# Changing a nanobody against a Corynebacterium DUF5318 protein

## The starting design

The starting design was a 123-residue nanobody (VHH) modelled against a DUF5318 domain-containing protein from Corynebacterium. All structures and binding effects here were computed, not measured, and may be mistaken.

Target sequence: MAYKHVVSHAWERAQHLRQLRAGQLQREEVCDADFLLRAAAEHHGVAMQQDCPICGGPLTLTRWIYGDNLGRRSGSARSEQEIADLVAEGLEFTVHNVEVCRECRWNHLIRAATACAAC

Starting nanobody: QVQLQESGGGLVQAGGSLRVSCAASGRILSTYIIAWFRQAPGKEREFLAAMSPGGMTAYGDSVRGRFTISRDYAKNSVDLQLDGLRPEDTAVYYCAAEDVRRGRKRGRGLDYWGQGTQVTVSS

Predicted structure:
Amino acid sequence: MAYKHVVSHAWERAQHLRQLRAGQLQREEVCDADFLLRAAAEHHGVAMQQDCPICGGPLTLTRWIYGDNLGRRSGSARSEQEIADLVAEGLEFTVHNVEVCRECRWNHLIRAATACAAC
Amino acid sequence: QVQLQESGGGLVQAGGSLRVSCAASGRILSTYIIAWFRQAPGKEREFLAAMSPGGMTAYGDSVRGRFTISRDYAKNSVDLQLDGLRPEDTAVYYCAAEDVRRGRKRGRGLDYWGQGTQVTVSS
Repeated sequence: MAYKHVVSHAWERAQHLRQLRAGQLQREEVCDADFLLRAAAEHHGVAMQQDCPICGGPLTLTRWIYGDNLGRRSGSARSEQEIADLVAEGLEFTVHNVEVCRECRWNHLIRAATACAAC
Repeated sequence: QVQLQESGGGLVQAGGSLRVSCAASGRILSTYIIAWFRQAPGKEREFLAAMSPGGMTAYGDSVRGRFTISRDYAKNSVDLQLDGLRPEDTAVYYCAAEDVRRGRKRGRGLDYWGQGTQVTVSS
């Protein structure tokens, strides 16, 4: 399995953190992970090496799949193995990586890419 | 005020299927996360599945592959299809809702709960 058309959202993440430090954003505006995102982090998430930029707590990576060819599976939280299994079925689709802090509810899209067979 | 009403519970043989529905008042499908839980006697409430207004979903580990969450705009409901039922799936099944206008306030979560519907799986 491979990823292509990778788009990093690190610039947007850094901009939001700068706005927070400058008082242009409040914590409540960025620490707003809803129940679905928190549940995905608990049940499908993987620990990240980086800590939460807001509270210093553990940061968890979640993966979300999208594509017209996924039918009802589009928009669901998935593990890396489940994504690999879907690619092995011959599917190609978008994956969003979203980081989540379950302690303070910080969340941010950090990467989008297309999951595919050997590109 | 959000009102949630579960239906579709009942008695079913092991290996069978049921569909439970969470009917809601107002525009709940467009503004709330809907989640399904269950609770068996003497056990903690267990997360089963959740769906956002945009149709995004996540499932609990214990039910992966057996249960499917879906929405029905005509019925204004979020349904949970229960397949491959086992006696250990016997529980009261609850739906709950959280406003997606995400928390400026700490402690916001699933604020609204239905009364529950009993699912009993016989051997």

Numbering runs sequentially along each chain and follows no antibody scheme.

The binder surrounded the target's helical Phe35 with Ala35 (CDR1), Phe37 and Phe47 (framework), Ala50 (CDR2) and Leu110 (CDR3). CDR2 also lay along a target strand, where the binder's Thr57 formed backbone hydrogen bonds with Gly75 and Ala77. Each step changed the best design so far, called the template.

## Step 1: Met56Val and Ala58Tyr

In CDR2, Met56 rested against the target's Trp64 and Gly75, and Ala58 against its Ala40. Relative to the template, Met56Val with Ala58Tyr made a far poorer predicted binder. No reliable pose emerged. Lost reach at 56 or added bulk at 58 could have been responsible.

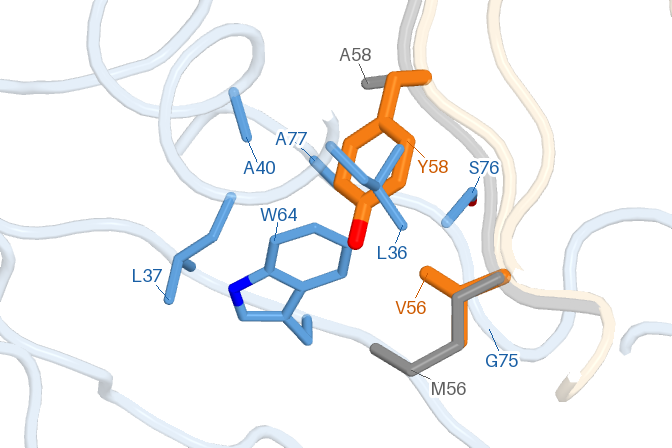
Met56Val and Ala58Tyr on the template's pose near target Ala40, Trp64 and Gly75, with old side chains gray, new ones orange and target residues blue. Throughout, dashed lines are the polar contacts of just the one model drawn; the discussion ignores those that don't recur across predictions.

## Step 2: Leu110Val

Leu110 in CDR3 leaned on the target's Phe35. With Leu110Val, predicted recognition deteriorated. Valine only grazed the ring, and a new backbone hydrogen bond between binder Lys105 and target Arg105 did not compensate. The shorter side chain probably left Phe35 less well covered.

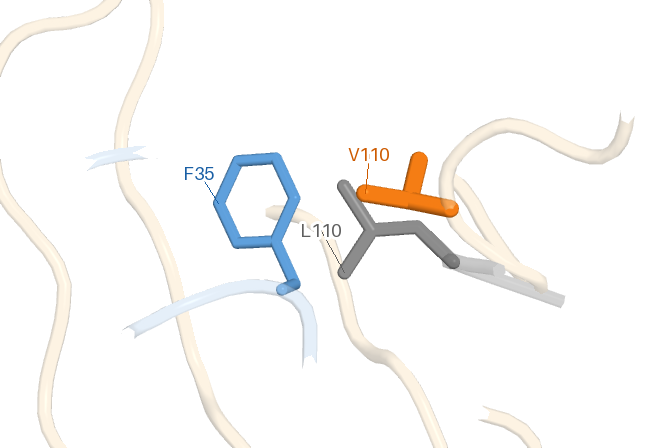
Leu110Val beside target Phe35.

## Step 3: Glu98Tyr and Leu110Tyr

Glu98 in CDR3 hydrogen-bonded to the backbone of target Phe35 and formed a salt bridge with target Arg38, while Leu110 met the Phe35 ring. Next to the template, the Glu98Tyr and Leu110Tyr variant was predicted to bind far worse. It found no dependable placement. Losing the charge and crowding the site with rings were both plausible causes.

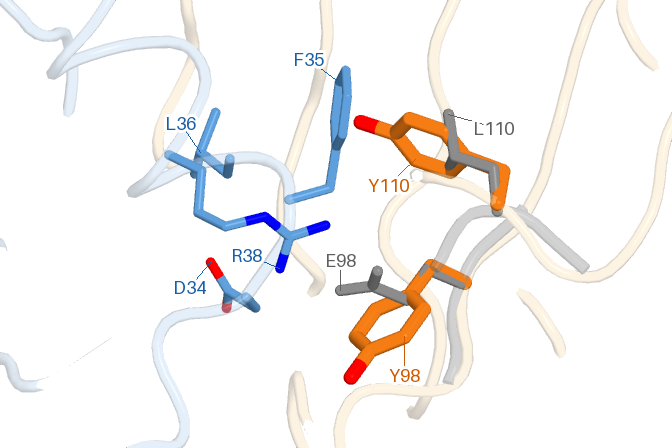
Glu98Tyr and Leu110Tyr on the template's pose near target Phe35 and Arg38.

## Step 4: Ala58Tyr

Ala58, which faced the target's Ala40, was now changed alone. The Ala58Tyr mutant looked like a large setback in the prediction. Its pose was unresolved, so this change sufficed to reproduce the result of step 1. Two facing alanines suggested a close approach with little room for a ring.

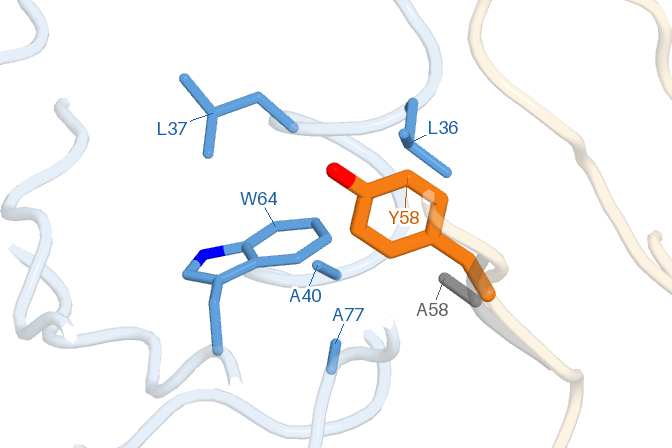
Ala58Tyr on the template's pose near target Leu36, Ala40 and Trp64.

## Step 5: Glu98Val and Leu110Tyr

Glu98 engaged the target's Arg38 and Phe35 backbone, and Leu110 the Phe35 side chain. Swapping in Glu98Val and Leu110Tyr left a much weaker predicted binder. Its position on the target was uncertain. Valine can make neither of glutamate's polar interactions, but the accompanying tyrosine prevented a clean attribution.

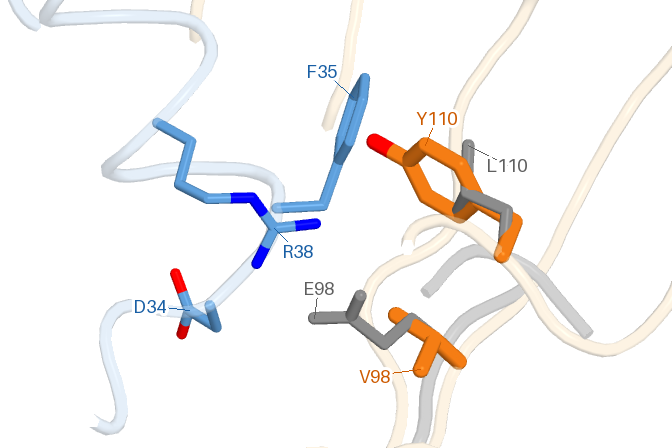
Glu98Val and Leu110Tyr on the template's pose near target Asp34, Phe35 and Arg38.

## Step 6: Ala50Ser and Arg108Lys

Ala50 in CDR2 touched target Phe35, and Arg108 in CDR3 shared a backbone hydrogen bond with target Arg105. Compared with the template, Ala50Ser with Arg108Lys gave a much poorer modelled binder. No convincing complex formed. A hydroxyl may have been unwelcome beside the ring, or lysine may have supported the loop differently.

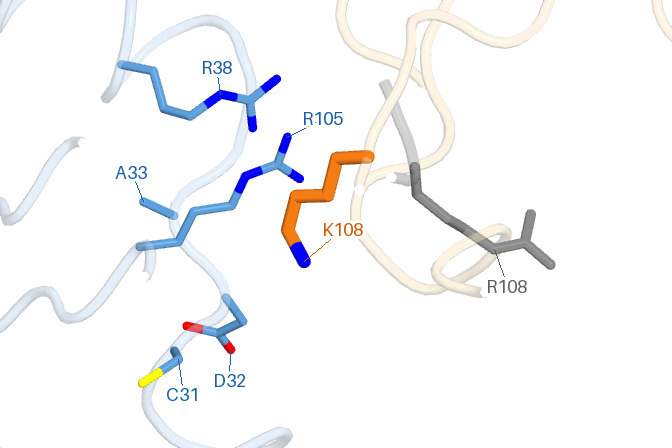
Arg108Lys on the template's pose near target Asp32, Arg38 and Arg105.

## Step 7: Gly103Leu

Gly103 in CDR3 only brushed the target's Asp32. Once Gly103Leu was made, computed recognition fell sharply. The variant had no trustworthy pose, and glycine's faint contact did not explain why.

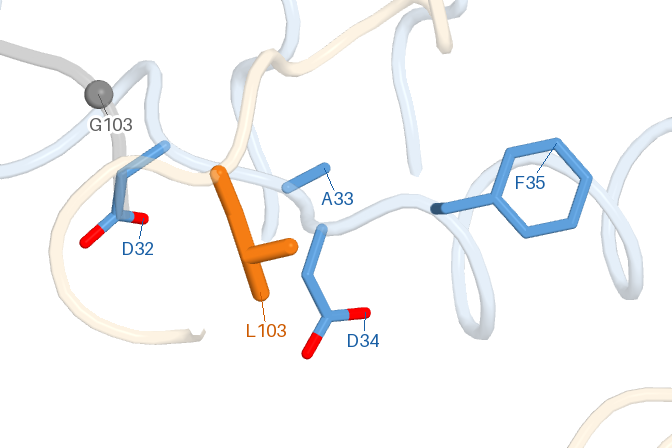
Gly103Leu on the template's pose near target Asp32, Ala33 and Asp34.

## Step 8: Ala35Ile and Arg106Gln

The binder's Ala35 lay against target Phe35, while Arg106 in CDR3 sat near the similarly charged target Arg27. Beside the template, the Ala35Ile and Arg106Gln variant was expected to bind far worse. It lacked a settled pose. Removing a repulsion would ordinarily help, so crowding by isoleucine seemed the likelier cause, though it was not isolated.

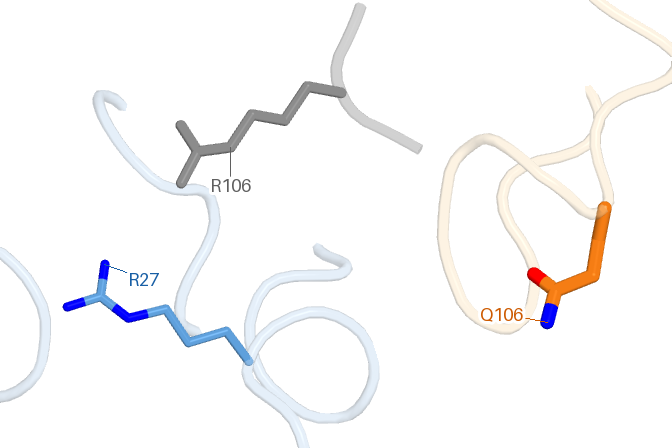
Arg106Gln on the template's pose near target Arg27.

## Step 9: Glu98Phe

Glu98, partner to the target's Arg38 and Phe35 backbone, was changed by itself. The Glu98Phe mutant looked like a long stride backward in the model. It could not be placed reliably. Together with the tyrosine and valine variants, this suggested a need for the carboxylate, which can both accept a backbone hydrogen bond and pair with arginine.

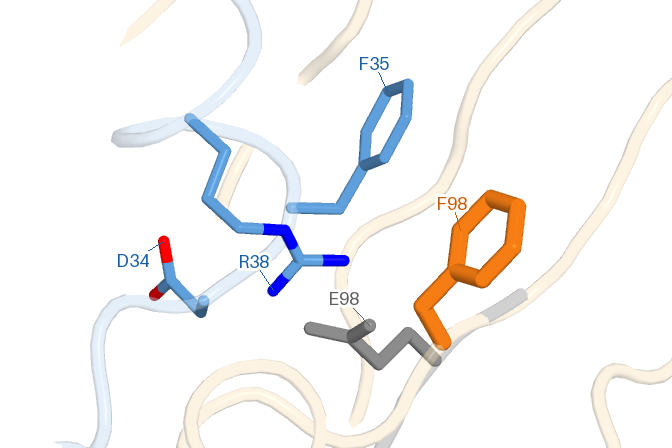
Glu98Phe on the template's pose near target Asp34, Phe35 and Arg38.

## Step 10: Ile33Val

Ile33 in CDR1 sat against the target's Asp34 and Leu36. Putting in Ile33Val produced a stronger predicted binder. Valine kept those neighbours and also reached target Phe35, so trimming one carbon probably let the surfaces settle closer. This variant became the template.

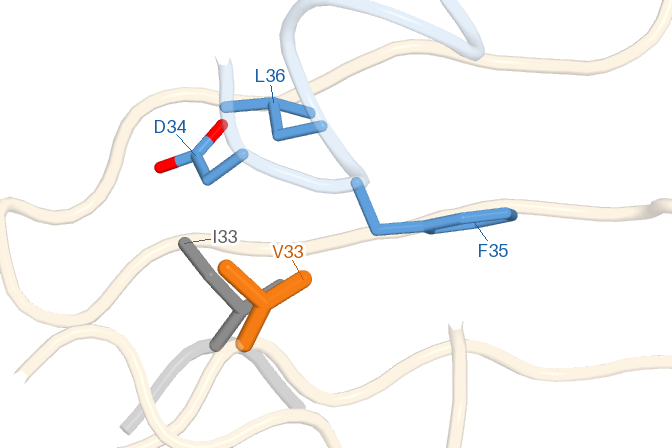
Ile33Val beside target Asp34, Phe35 and Leu36.

## Step 11: Tyr59Asp and Gly109Leu

Tyr59 in CDR2 shared a backbone hydrogen bond with target His44, and Gly109 in CDR3 skimmed target Arg38 and Arg105. Relative to the template, Tyr59Asp with Gly109Leu made a roughly equivalent predicted binder. Aspartate kept the backbone bond and added another hydrogen bond to His44, while leucine found no lasting partner. The effects may have been small or may have cancelled. Neither change was kept.

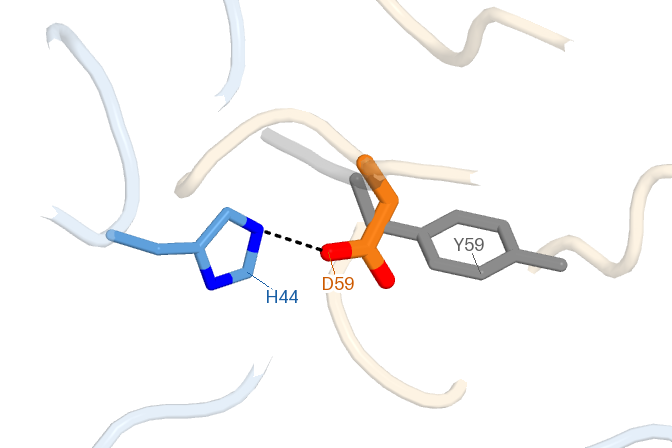
Tyr59Asp beside target His44.

## Step 12: Ala35Leu and Leu110Ser

The binder's Ala35 and Leu110 both bordered target Phe35. With Ala35Leu and Leu110Ser, modelled recognition deteriorated greatly. No credible pose remained. Leucine may have crowded the ring, and serine may have withdrawn nonpolar cover, consistent with steps 8 and 2 respectively.

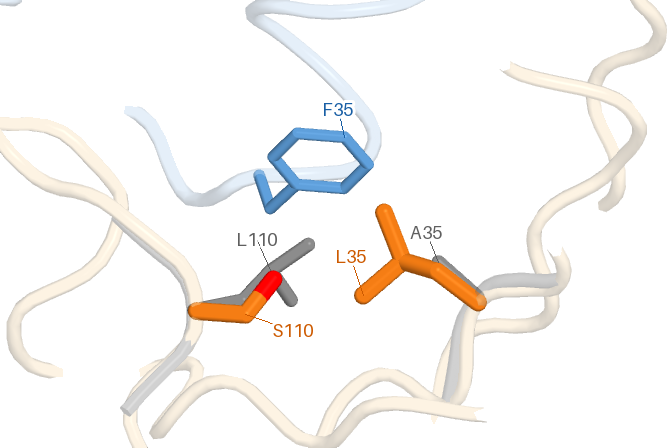
Ala35Leu and Leu110Ser on the template's pose around target Phe35.

## Step 13: Val33Phe

The binder's Val33 touched target Asp34, Phe35 and Leu36. Next to the template, the Val33Phe variant was predicted to bind far worse. Phenylalanine kept Asp34 and Leu36 but lost target Phe35, as did the binder's Phe37 and Glu98, the latter forfeiting its hydrogen bond too. The ring probably wedged the surfaces apart, fitting the order of valine over isoleucine over phenylalanine.

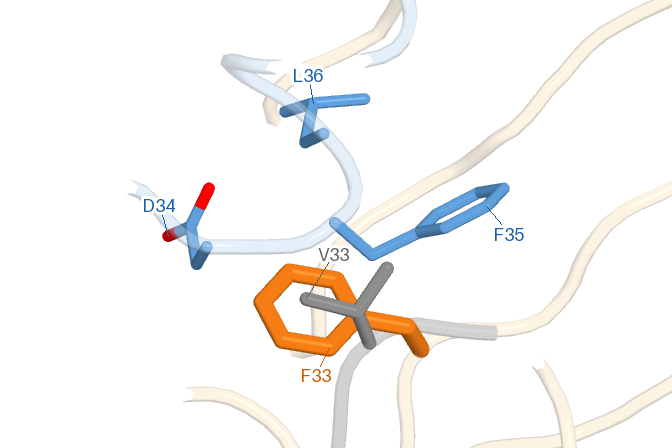
Val33Phe beside target Asp34, Phe35 and Leu36.

## Step 14: Ala50Met and Gly103Gln

In this template, Ala50 contacted the target's Phe35 and Leu36, and Gly103 lightly met its Glu28. The Ala50Met and Gly103Gln mutant looked like a major predicted loss. The model offered no firm pose. Methionine may have overfilled the space beside Phe35, but glutamine's part could not be separated.

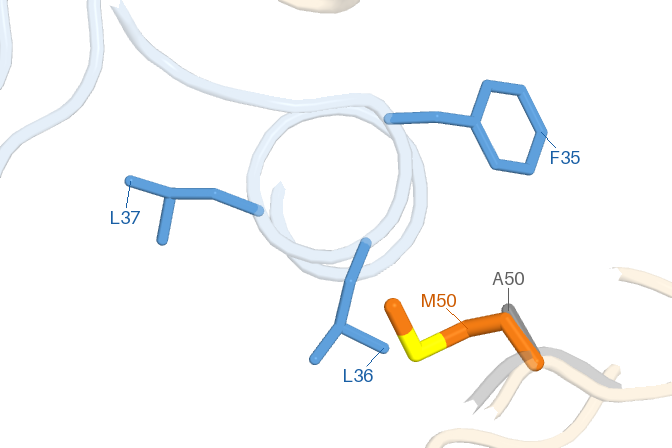
Ala50Met on the template's pose near target Phe35, Leu36 and Leu37.

## Step 15: Ser52Asn and Gly103Ser

Ser52 in CDR2 had only glancing contact with target Leu36, as Gly103 did with target Glu28. Swapping in Ser52Asn and Gly103Ser left a stronger modelled binder. Asn52 now rested on Leu36. Ser103 hydrogen-bonded to the backbone of target Asp32, lay against Asp34 and shared a backbone hydrogen bond with Arg105. Asparagine's reach and serine's compact hydroxyl could each have helped. Both changes entered the template.

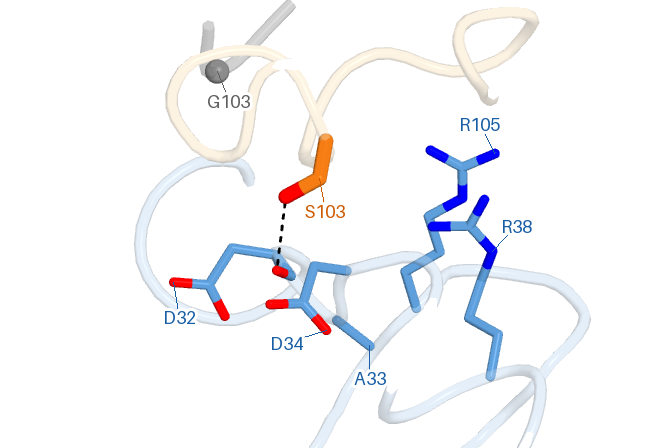
Gly103Ser near target Asp32, Asp34 and Arg105, with the old binder laid onto the new pose.

## Step 16: Ser103Phe

The binder's Ser103 engaged target Asp32, Asp34 and Arg105. Against the template, Ser103Phe gave about the same predicted binding. Phenylalanine held no stable target contact. The binder's Arg102 picked up target Glu29, while its Val33 lost Leu36 and its Arg104 lost Glu28. The loop apparently rearranged, so serine's bonds seemed dispensable, and bulk alone could not explain step 7. Serine stayed.

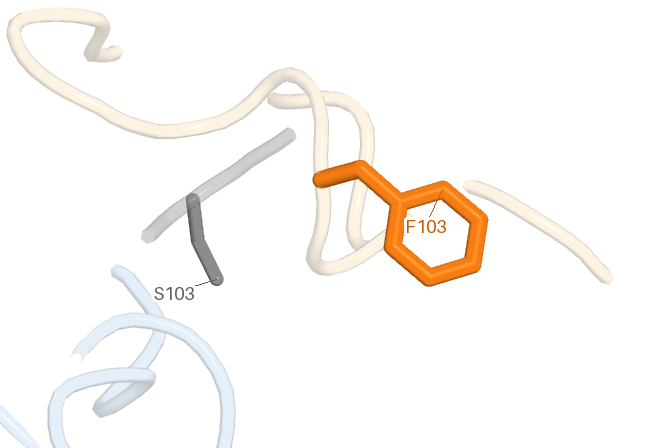
Ser103Phe with the old binder laid onto the new pose and no target residue near enough to draw.

## Step 17: Arg102Leu and Arg106Leu

Neither Arg102 nor Arg106 in CDR3 had a persistent target contact in this template. When Arg102Leu and Arg106Leu were made, predicted recognition improved. Leu106 settled against the target's Cys104 and Arg105, and Leu102 just grazed that arginine. Added nonpolar contact and less positive charge near target arginines were both plausible reasons, though neither change was tried alone. Both were carried forward.

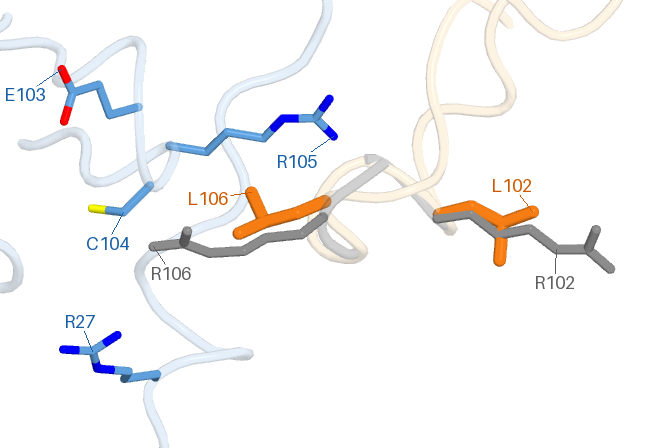
Arg102Leu and Arg106Leu near target Arg27, Cys104 and Arg105.

## Step 18: Leu106Val and Leu110Tyr

Leu106 lay on the target's Cys104 and Arg105, and Leu110 on its Phe35. Next to the template, the Leu106Val and Leu110Tyr variant was computed to bind far worse. Valine kept Cys104 but lost Arg105. Tyrosine still touched Phe35, while the binder's Glu98 lost contact with target Asp34. Shorter reach at 106 or a shift forced by the ring at 110 could have caused the drop.

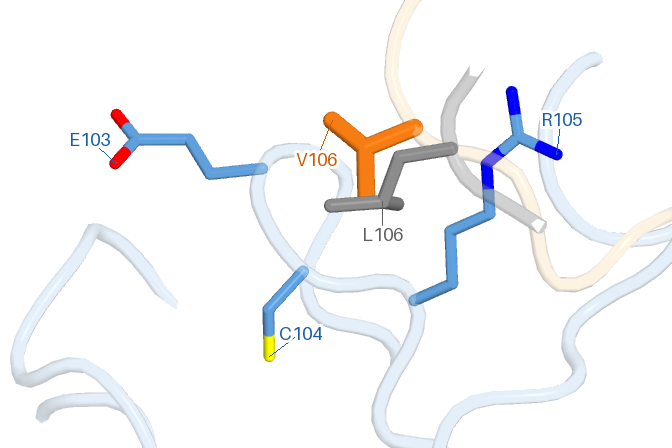
Leu106Val beside target Glu103, Cys104 and Arg105.

## The final design

The best design came from step 17 and carried Ile33Val, Ser52Asn, Arg102Leu, Gly103Ser and Arg106Leu. It was predicted to bind far better than the start, with a confidently modelled interface.

Final nanobody: QVQLQESGGGLVQAGGSLRVSCAASGRILSTYVIAWFRQAPGKEREFLAAMNPGGMTAYGDSVRGRFTISRDYAKNSVDLQLDGLRPEDTAVYYCAAEDVRLSRKLGRGLDYWGQGTQVTVSS

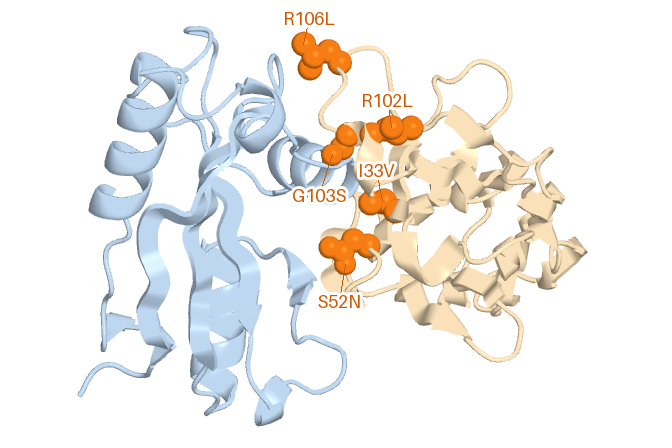
The final complex, with the target pale blue, the binder pale orange and side chains that differ from the start as orange spheres.

## What this target wants

The predictions favored a snug nonpolar pocket for the target's Phe35, built from binder Val33, Ala35, Phe37, Phe47, Ala50 and Leu110. Valine did best at 33, and leucine beat valine at 110. Alanine looked safest at 35 and 50, although alternatives came only in paired changes, and the framework phenylalanines were never varied.

Around that pocket, the models favored the binder's Glu98 for the target's Arg38 and Phe35 backbone, and a small residue at 58 opposite target Ala40. Binder Met56 and Thr57 held the target strand throughout the accepted designs. At the edges, the favored pairs were binder Asn52 with Ser103, and leucines at 102 and 106 in place of arginines near target Arg105.

The predictions argued most clearly against aromatic rings at binder positions 33, 58 and 98, and against shortening Leu110. Position 103 followed no simple size rule, and extra hydrogen bonds did not always bring better predicted binding.